# Shaping a nanobody against a jacalin-type lectin domain

Target, a jacalin-type lectin domain-containing protein from Lotharella globosa: MFCPNLLDVAVTGTHVERHDLGSITGRDFRDLYCMWTYNTEIEFDGDLVGLATGFTTAYSPGNCVEDVSQVTSASFASELRFAGSLMENGTAKDFTSPLEYIGKVDELGDISGGKFIFTEGALGSLLVDGVYGGNGTYEGEIAIDDVFVV

Starting nanobody: QVQLVESGGGLVQAGGSLRLSCAVSGRTLDVGAVGWFRQAPGKEREFVATIRWFFGATLYADSVKGRFTISRDTAKNMVFLQMNSLKIEDTALYYCAVAETVTKDFNTEPSDYDYWGQGTQVTVSS

The site includes a largely hydrophobic patch around target Leu21, Tyr38, Val105 and Tyr132, facing the binder's CDR2 loop. CDR1 lies near target Arg18, and CDR3 near target Val131 and Asn135.

All structures and binding effects here, however believable, are computed rather than measured. Numbering is sequential along each chain, not by antibody convention. Swaps are always in the binder, and each candidate is built on, and compared with, the best design so far.

## Candidate 1

Problem: What happens with arginine in place of Phe54 and phenylalanine in place of Thr101?

Solution: The pair underperforms badly in silico, yielding no reliable pose. Phe54 normally rests against target Leu21, Tyr38 and Tyr132, where a charge may fit poorly, though either swap could be responsible.

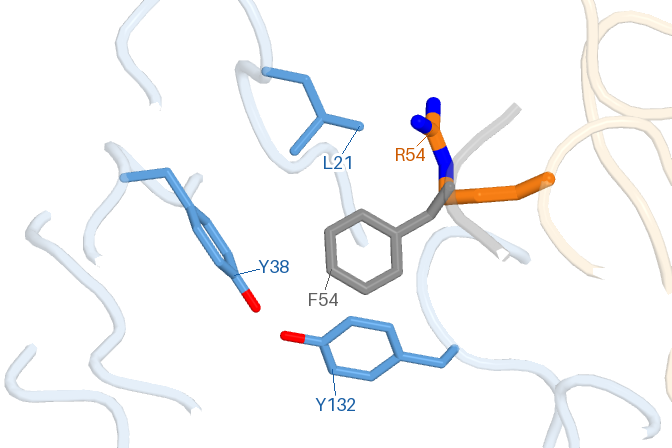
Arginine (orange) in place of Phe54 (gray), with target Leu21, Tyr38 and Tyr132 (blue). Throughout, dashed lines are the polar contacts of just the one model drawn; the description keeps to bonds found in a majority of the models.

## Candidate 2

Problem: What about tyrosine in place of Thr101 and aspartate in place of Thr103?

Solution: Together they are expected to enhance affinity, and both carry forward. Tyr101 still meets target Asn135, while Asp103 only grazes target Val131. Elsewhere, binder Phe55 gains target Ala58 and Val68, and binder Arg27 loses a salt bridge. Neither swap clearly explains the gain.

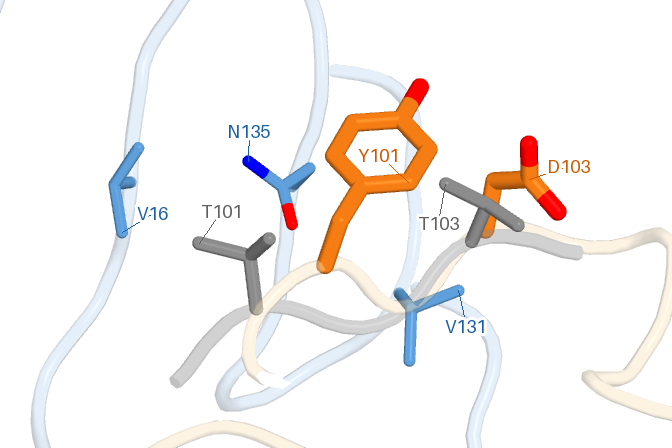
Tyrosine and aspartate in place of Thr101 and Thr103, with target Val131 and Asn135.

## Candidate 3

Problem: How does serine fare in place of Arg52?

Solution: Predicted affinity falls sharply, and no convincing complex emerges. Arg52 forms a salt bridge with target Asp110, hydrogen-bonds to target Leu108's backbone and leans on target Val131. Short, neutral serine presumably cannot do the same.

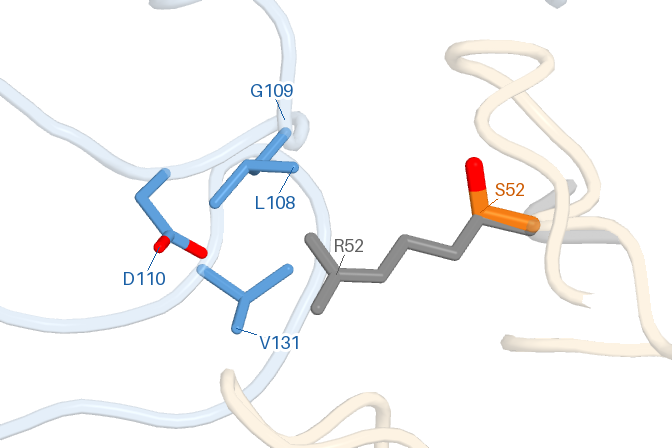
Serine in place of Arg52, overlaid on the earlier pose, with target Leu108, Asp110 and Val131.

## Candidate 4

Problem: What follows from isoleucine in place of Gly32, histidine in place of Arg52 and phenylalanine in place of Tyr101?

Solution: This candidate greatly underperforms in silico, its placement uncertain. Losing arginine's salt bridge to target Asp110 could suffice, though the other swaps may contribute.

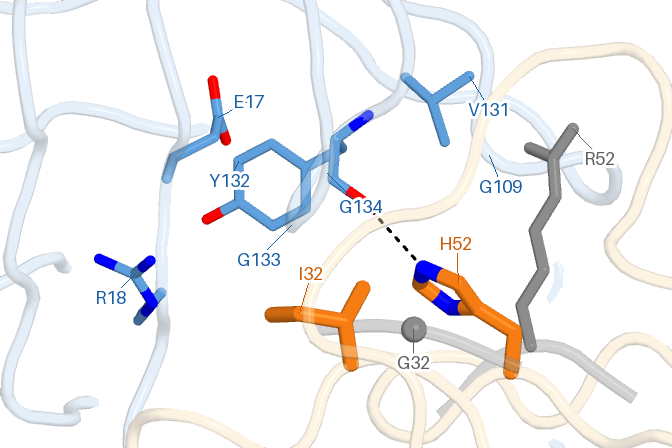
Histidine and isoleucine in place of Arg52 and Gly32, with target Arg18, Val131 and Gly133.

## Candidate 5

Problem: And valine in place of Phe54, with leucine in place of Ala57?

Solution: They are expected to reduce affinity severely, and leave no dependable pose. Valine may underfill the space beside target His19, Leu21, Tyr38 and Tyr132, or leucine may crowd target Leu108.

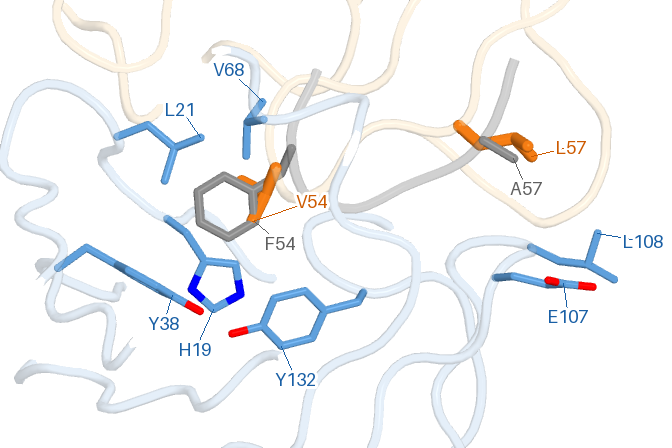
Valine and leucine in place of Phe54 and Ala57, with target Leu21, Tyr38 and Leu108.

## Candidate 6

Problem: What does serine do in place of Phe54?

Solution: It underperforms in silico. Serine merely skims the patch the ring covered, and neighbouring binder Trp53 and Phe55 lose contacts too, suggesting that the ring helps seat the loop.

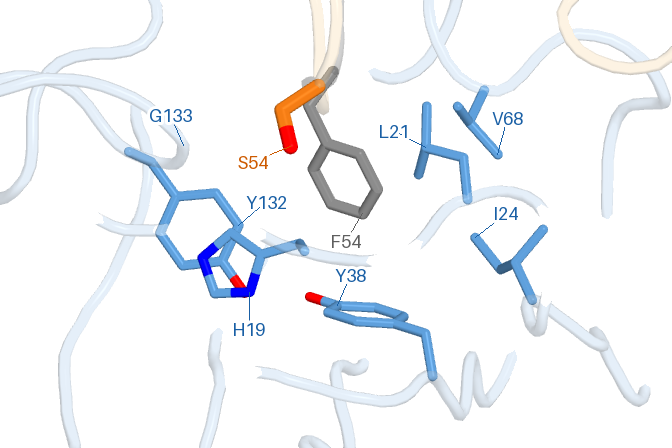
Serine in place of Phe54, with target His19, Leu21, Tyr38 and Tyr132.

## Candidate 7

Problem: What comes of asparagine in place of Val31, glutamine in place of Arg52 and isoleucine in place of Asp103?

Solution: Modelled affinity drops steeply, with no trustworthy pose. Glutamine lacks the charge that pairs with target Asp110, and asparagine may disturb valine's packing along target Val16 to Arg18. Their effects cannot be separated.

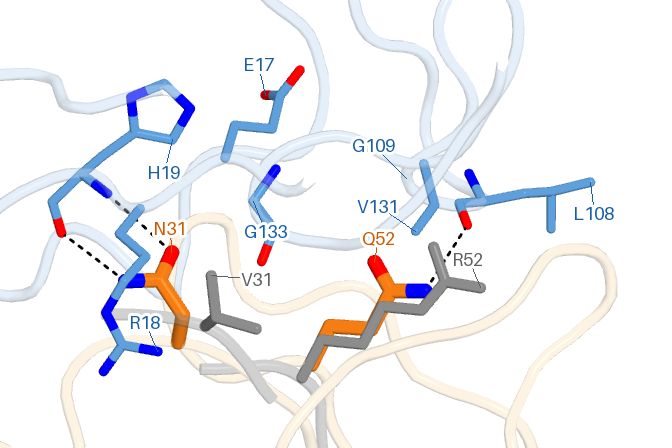
Asparagine and glutamine in place of Val31 and Arg52, with target Arg18, Leu108 and Val131.

## Candidate 8

Problem: How about asparagine in place of Trp53, and leucine in place of both Phe55 and Gly56?

Solution: In silico, the trio underperforms by a wide margin and finds no clear placement. Two aromatics disappear: Trp53 from target Leu21, and Phe55 from a surface including target Val71, Val105 and Tyr132. Lost hydrophobic packing is a plausible cause.

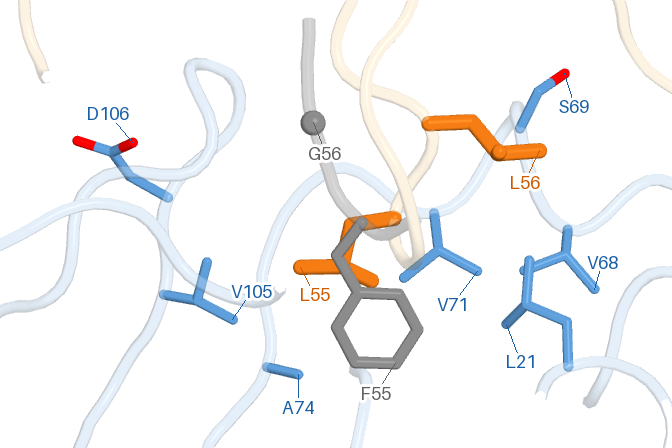
Leucines in place of Phe55 and Gly56, with target Ser69, Val71 and Val105.

## Candidate 9

Problem: What results from methionine in place of Leu29, tyrosine in place of Phe55 and tryptophan in place of Glu100?

Solution: The combination is expected to reduce affinity. Met29 gains contacts around target Arg18, while Trp100 stays peripheral. Tyr55 hydrogen-bonds to the backbone of target Val71 and Ser73 but leaves target Ala58, Val68, Ala74 and Tyr132. The new bonds may not repay that lost packing.

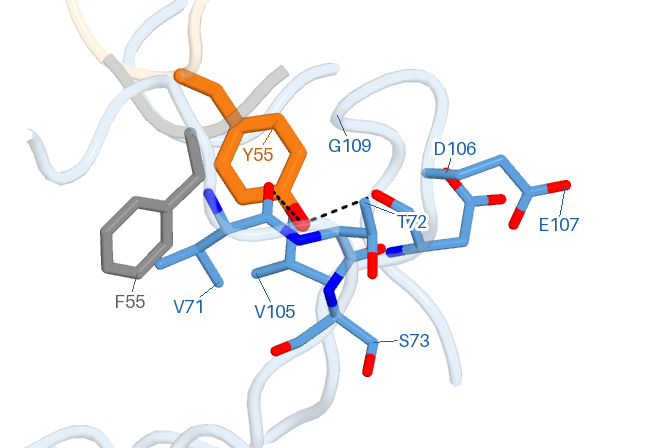
Tyrosine in place of Phe55, with target Val71, Ser73 and Val105.

## Candidate 10

Problem: What of glycine in place of Phe54 and threonine in place of Tyr101?

Solution: This pair underperforms in silico. Glycine has no side chain to cover the hydrophobic patch, and threonine hardly reaches target Asn135. Binder Phe55 picks up target Tyr38, apparently too little compensation.

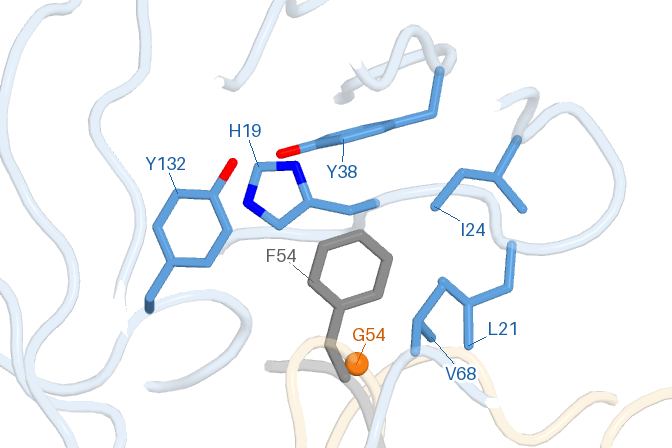
Glycine in place of Phe54, with target Leu21, Tyr38 and Tyr132.

## Candidate 11

Problem: How do tyrosine in place of Val31 and threonine in place of Ala57 fare?

Solution: A large loss of affinity is predicted, with the pose unresolved. Val31 already sits against target Val16 to Arg18, and Ala57 against target Leu108, so larger side chains may lack room.

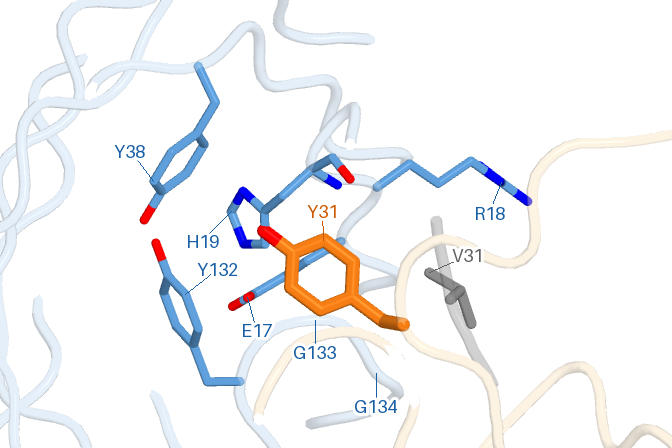
Tyrosine in place of Val31, overlaid on the earlier pose, with target Glu17, Arg18 and Gly134.

## Candidate 12

Problem: What happens with tryptophan in place of Asp103?

Solution: Predicted affinity is essentially unchanged, so Asp103 stays. Tryptophan adds packing against target Asn135, Gly136 and Thr137, but covering this fairly polar stretch may earn little.

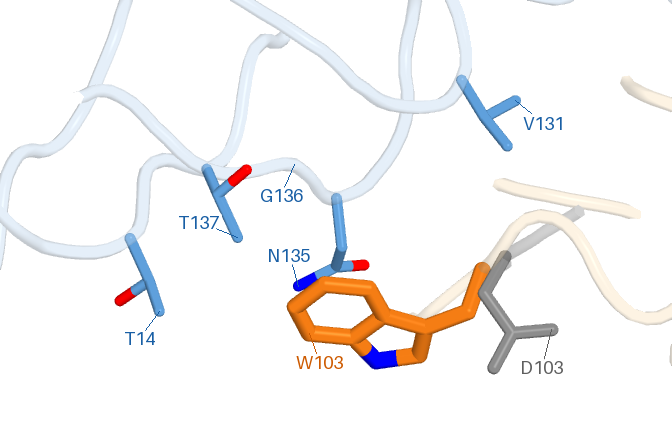
Tryptophan in place of Asp103, with target Asn135, Gly136 and Thr137.

## Candidate 13

Problem: And alanine in place of Val102?

Solution: It outperforms in silico and is kept. Packing on target Val131 goes, but backbone pairing with target Asn135 now extends to Gly133, perhaps because a smaller side chain lets the backbones approach. The pose shifts: binder Arg27 regains its salt bridge to target Glu41, binder Thr28 hydrogen-bonds to target Asp20, and binder Phe55 sheds some contacts.

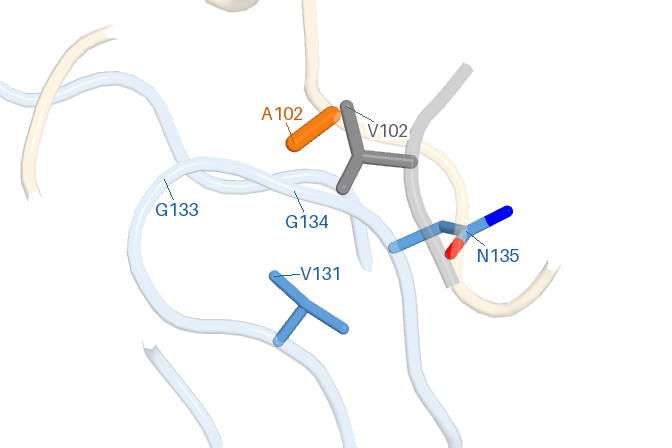
Alanine in place of Val102, with target Val131, Gly133 and Asn135.

## Candidate 14

Problem: What follows from serine in place of Leu29, leucine in place of Gly32 and aspartate in place of Glu100?

Solution: The three are expected to enhance affinity, and all carry forward. Position 29 trades its contacts around target Asp20 for a backbone hydrogen bond to target Arg18. Leu32 brushes the target lightly, and position 100 loses a salt bridge to that same arginine. Meanwhile, binder Phe54 gains target Ile24, and binder Phe55 recovers target Val68 and Ala74, so the benefit may be indirect.

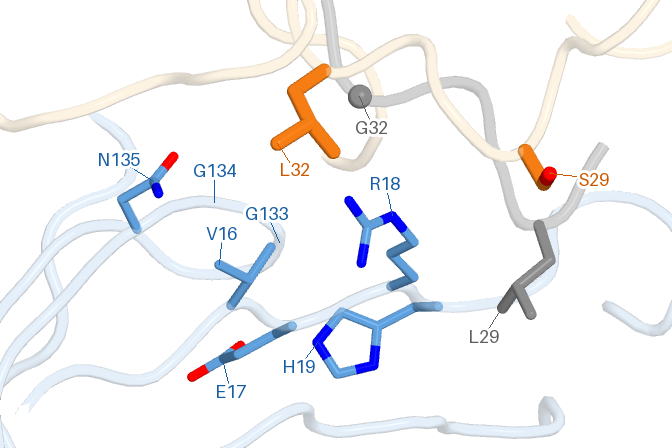
Serine and leucine in place of Leu29 and Gly32, with target Val16, Arg18 and Gly133.

## Candidate 15

Problem: What about phenylalanine in place of Leu32, leucine in place of Phe55 and tyrosine in place of Gly56?

Solution: The candidate underperforms heavily in silico. Phe32 settles against the target and Tyr56 pairs backbones with target Ser69, but Leu55 retains only target Val105 and Tyr132. Losing target Val68, Val71 and Ala74 may outweigh the additions.

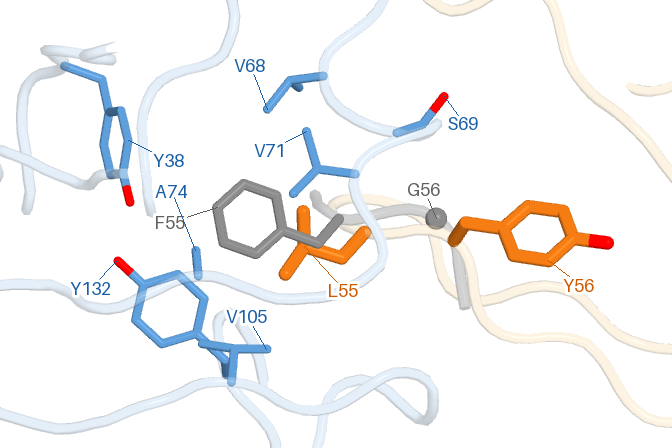
Leucine and tyrosine in place of Phe55 and Gly56, with target Ser69, Val105 and Tyr132.

## Candidate 16

Problem: What comes of glutamine in place of Trp53, glycine in place of Ala57 and lysine in place of Asn107?

Solution: These swaps are expected to reduce affinity. Gln53 and Gly57 scarcely reach target Leu21 and Leu108, where their predecessors packed, which may explain the decline. Binder position 107 makes no lasting contact either way.

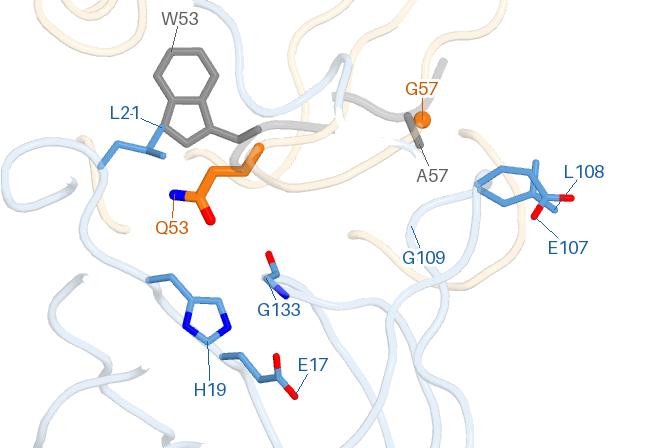
Glycine and glutamine in place of Ala57 and Trp53, with target Leu21 and Leu108.

## What this target wants

Candidate 14 is the overall best and far outperforms the start in silico. It carries Ser29, Leu32, Asp100, Tyr101, Ala102 and Asp103.

Final sequence: QVQLVESGGGLVQAGGSLRLSCAVSGRTSDVLAVGWFRQAPGKEREFVATIRWFFGATLYADSVKGRFTISRDTAKNMVFLQMNSLKIEDTALYYCAVADYADKDFNTEPSDYDYWGQGTQVTVSS

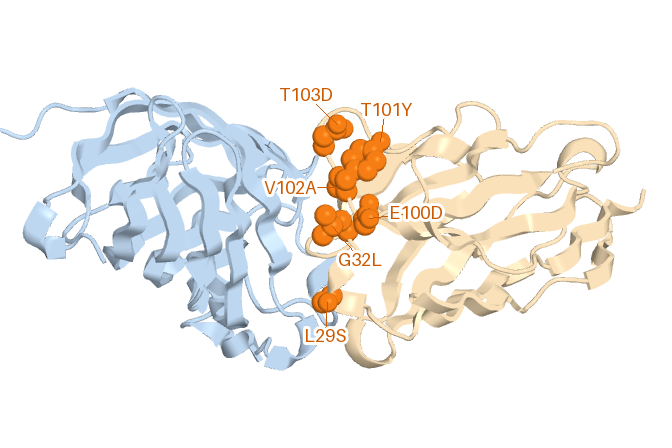
The final complex, target pale blue and binder pale orange, with changed side chains as orange spheres.

The predictions favor an intact CDR2. Binder Arg52 supplies a long, positive side chain for target Asp110, while binder Phe54 and Phe55 lay nonpolar rings on the patch around target Tyr132. Binder Trp53 and Ala57 add packing on target Leu21 and Leu108.

In CDR3, they favor a small alanine at 102, pairing backbones with target Asn135. Binder Lys104 keeps a salt bridge to target Asp129, though no candidate tests it.

They argue against replacing binder Arg52 or Phe54 and, less directly because those swaps come in groups, against altering Phe55 or enlarging Val31 and Ala57. Extra contacts at the edge are no reason to sacrifice this core.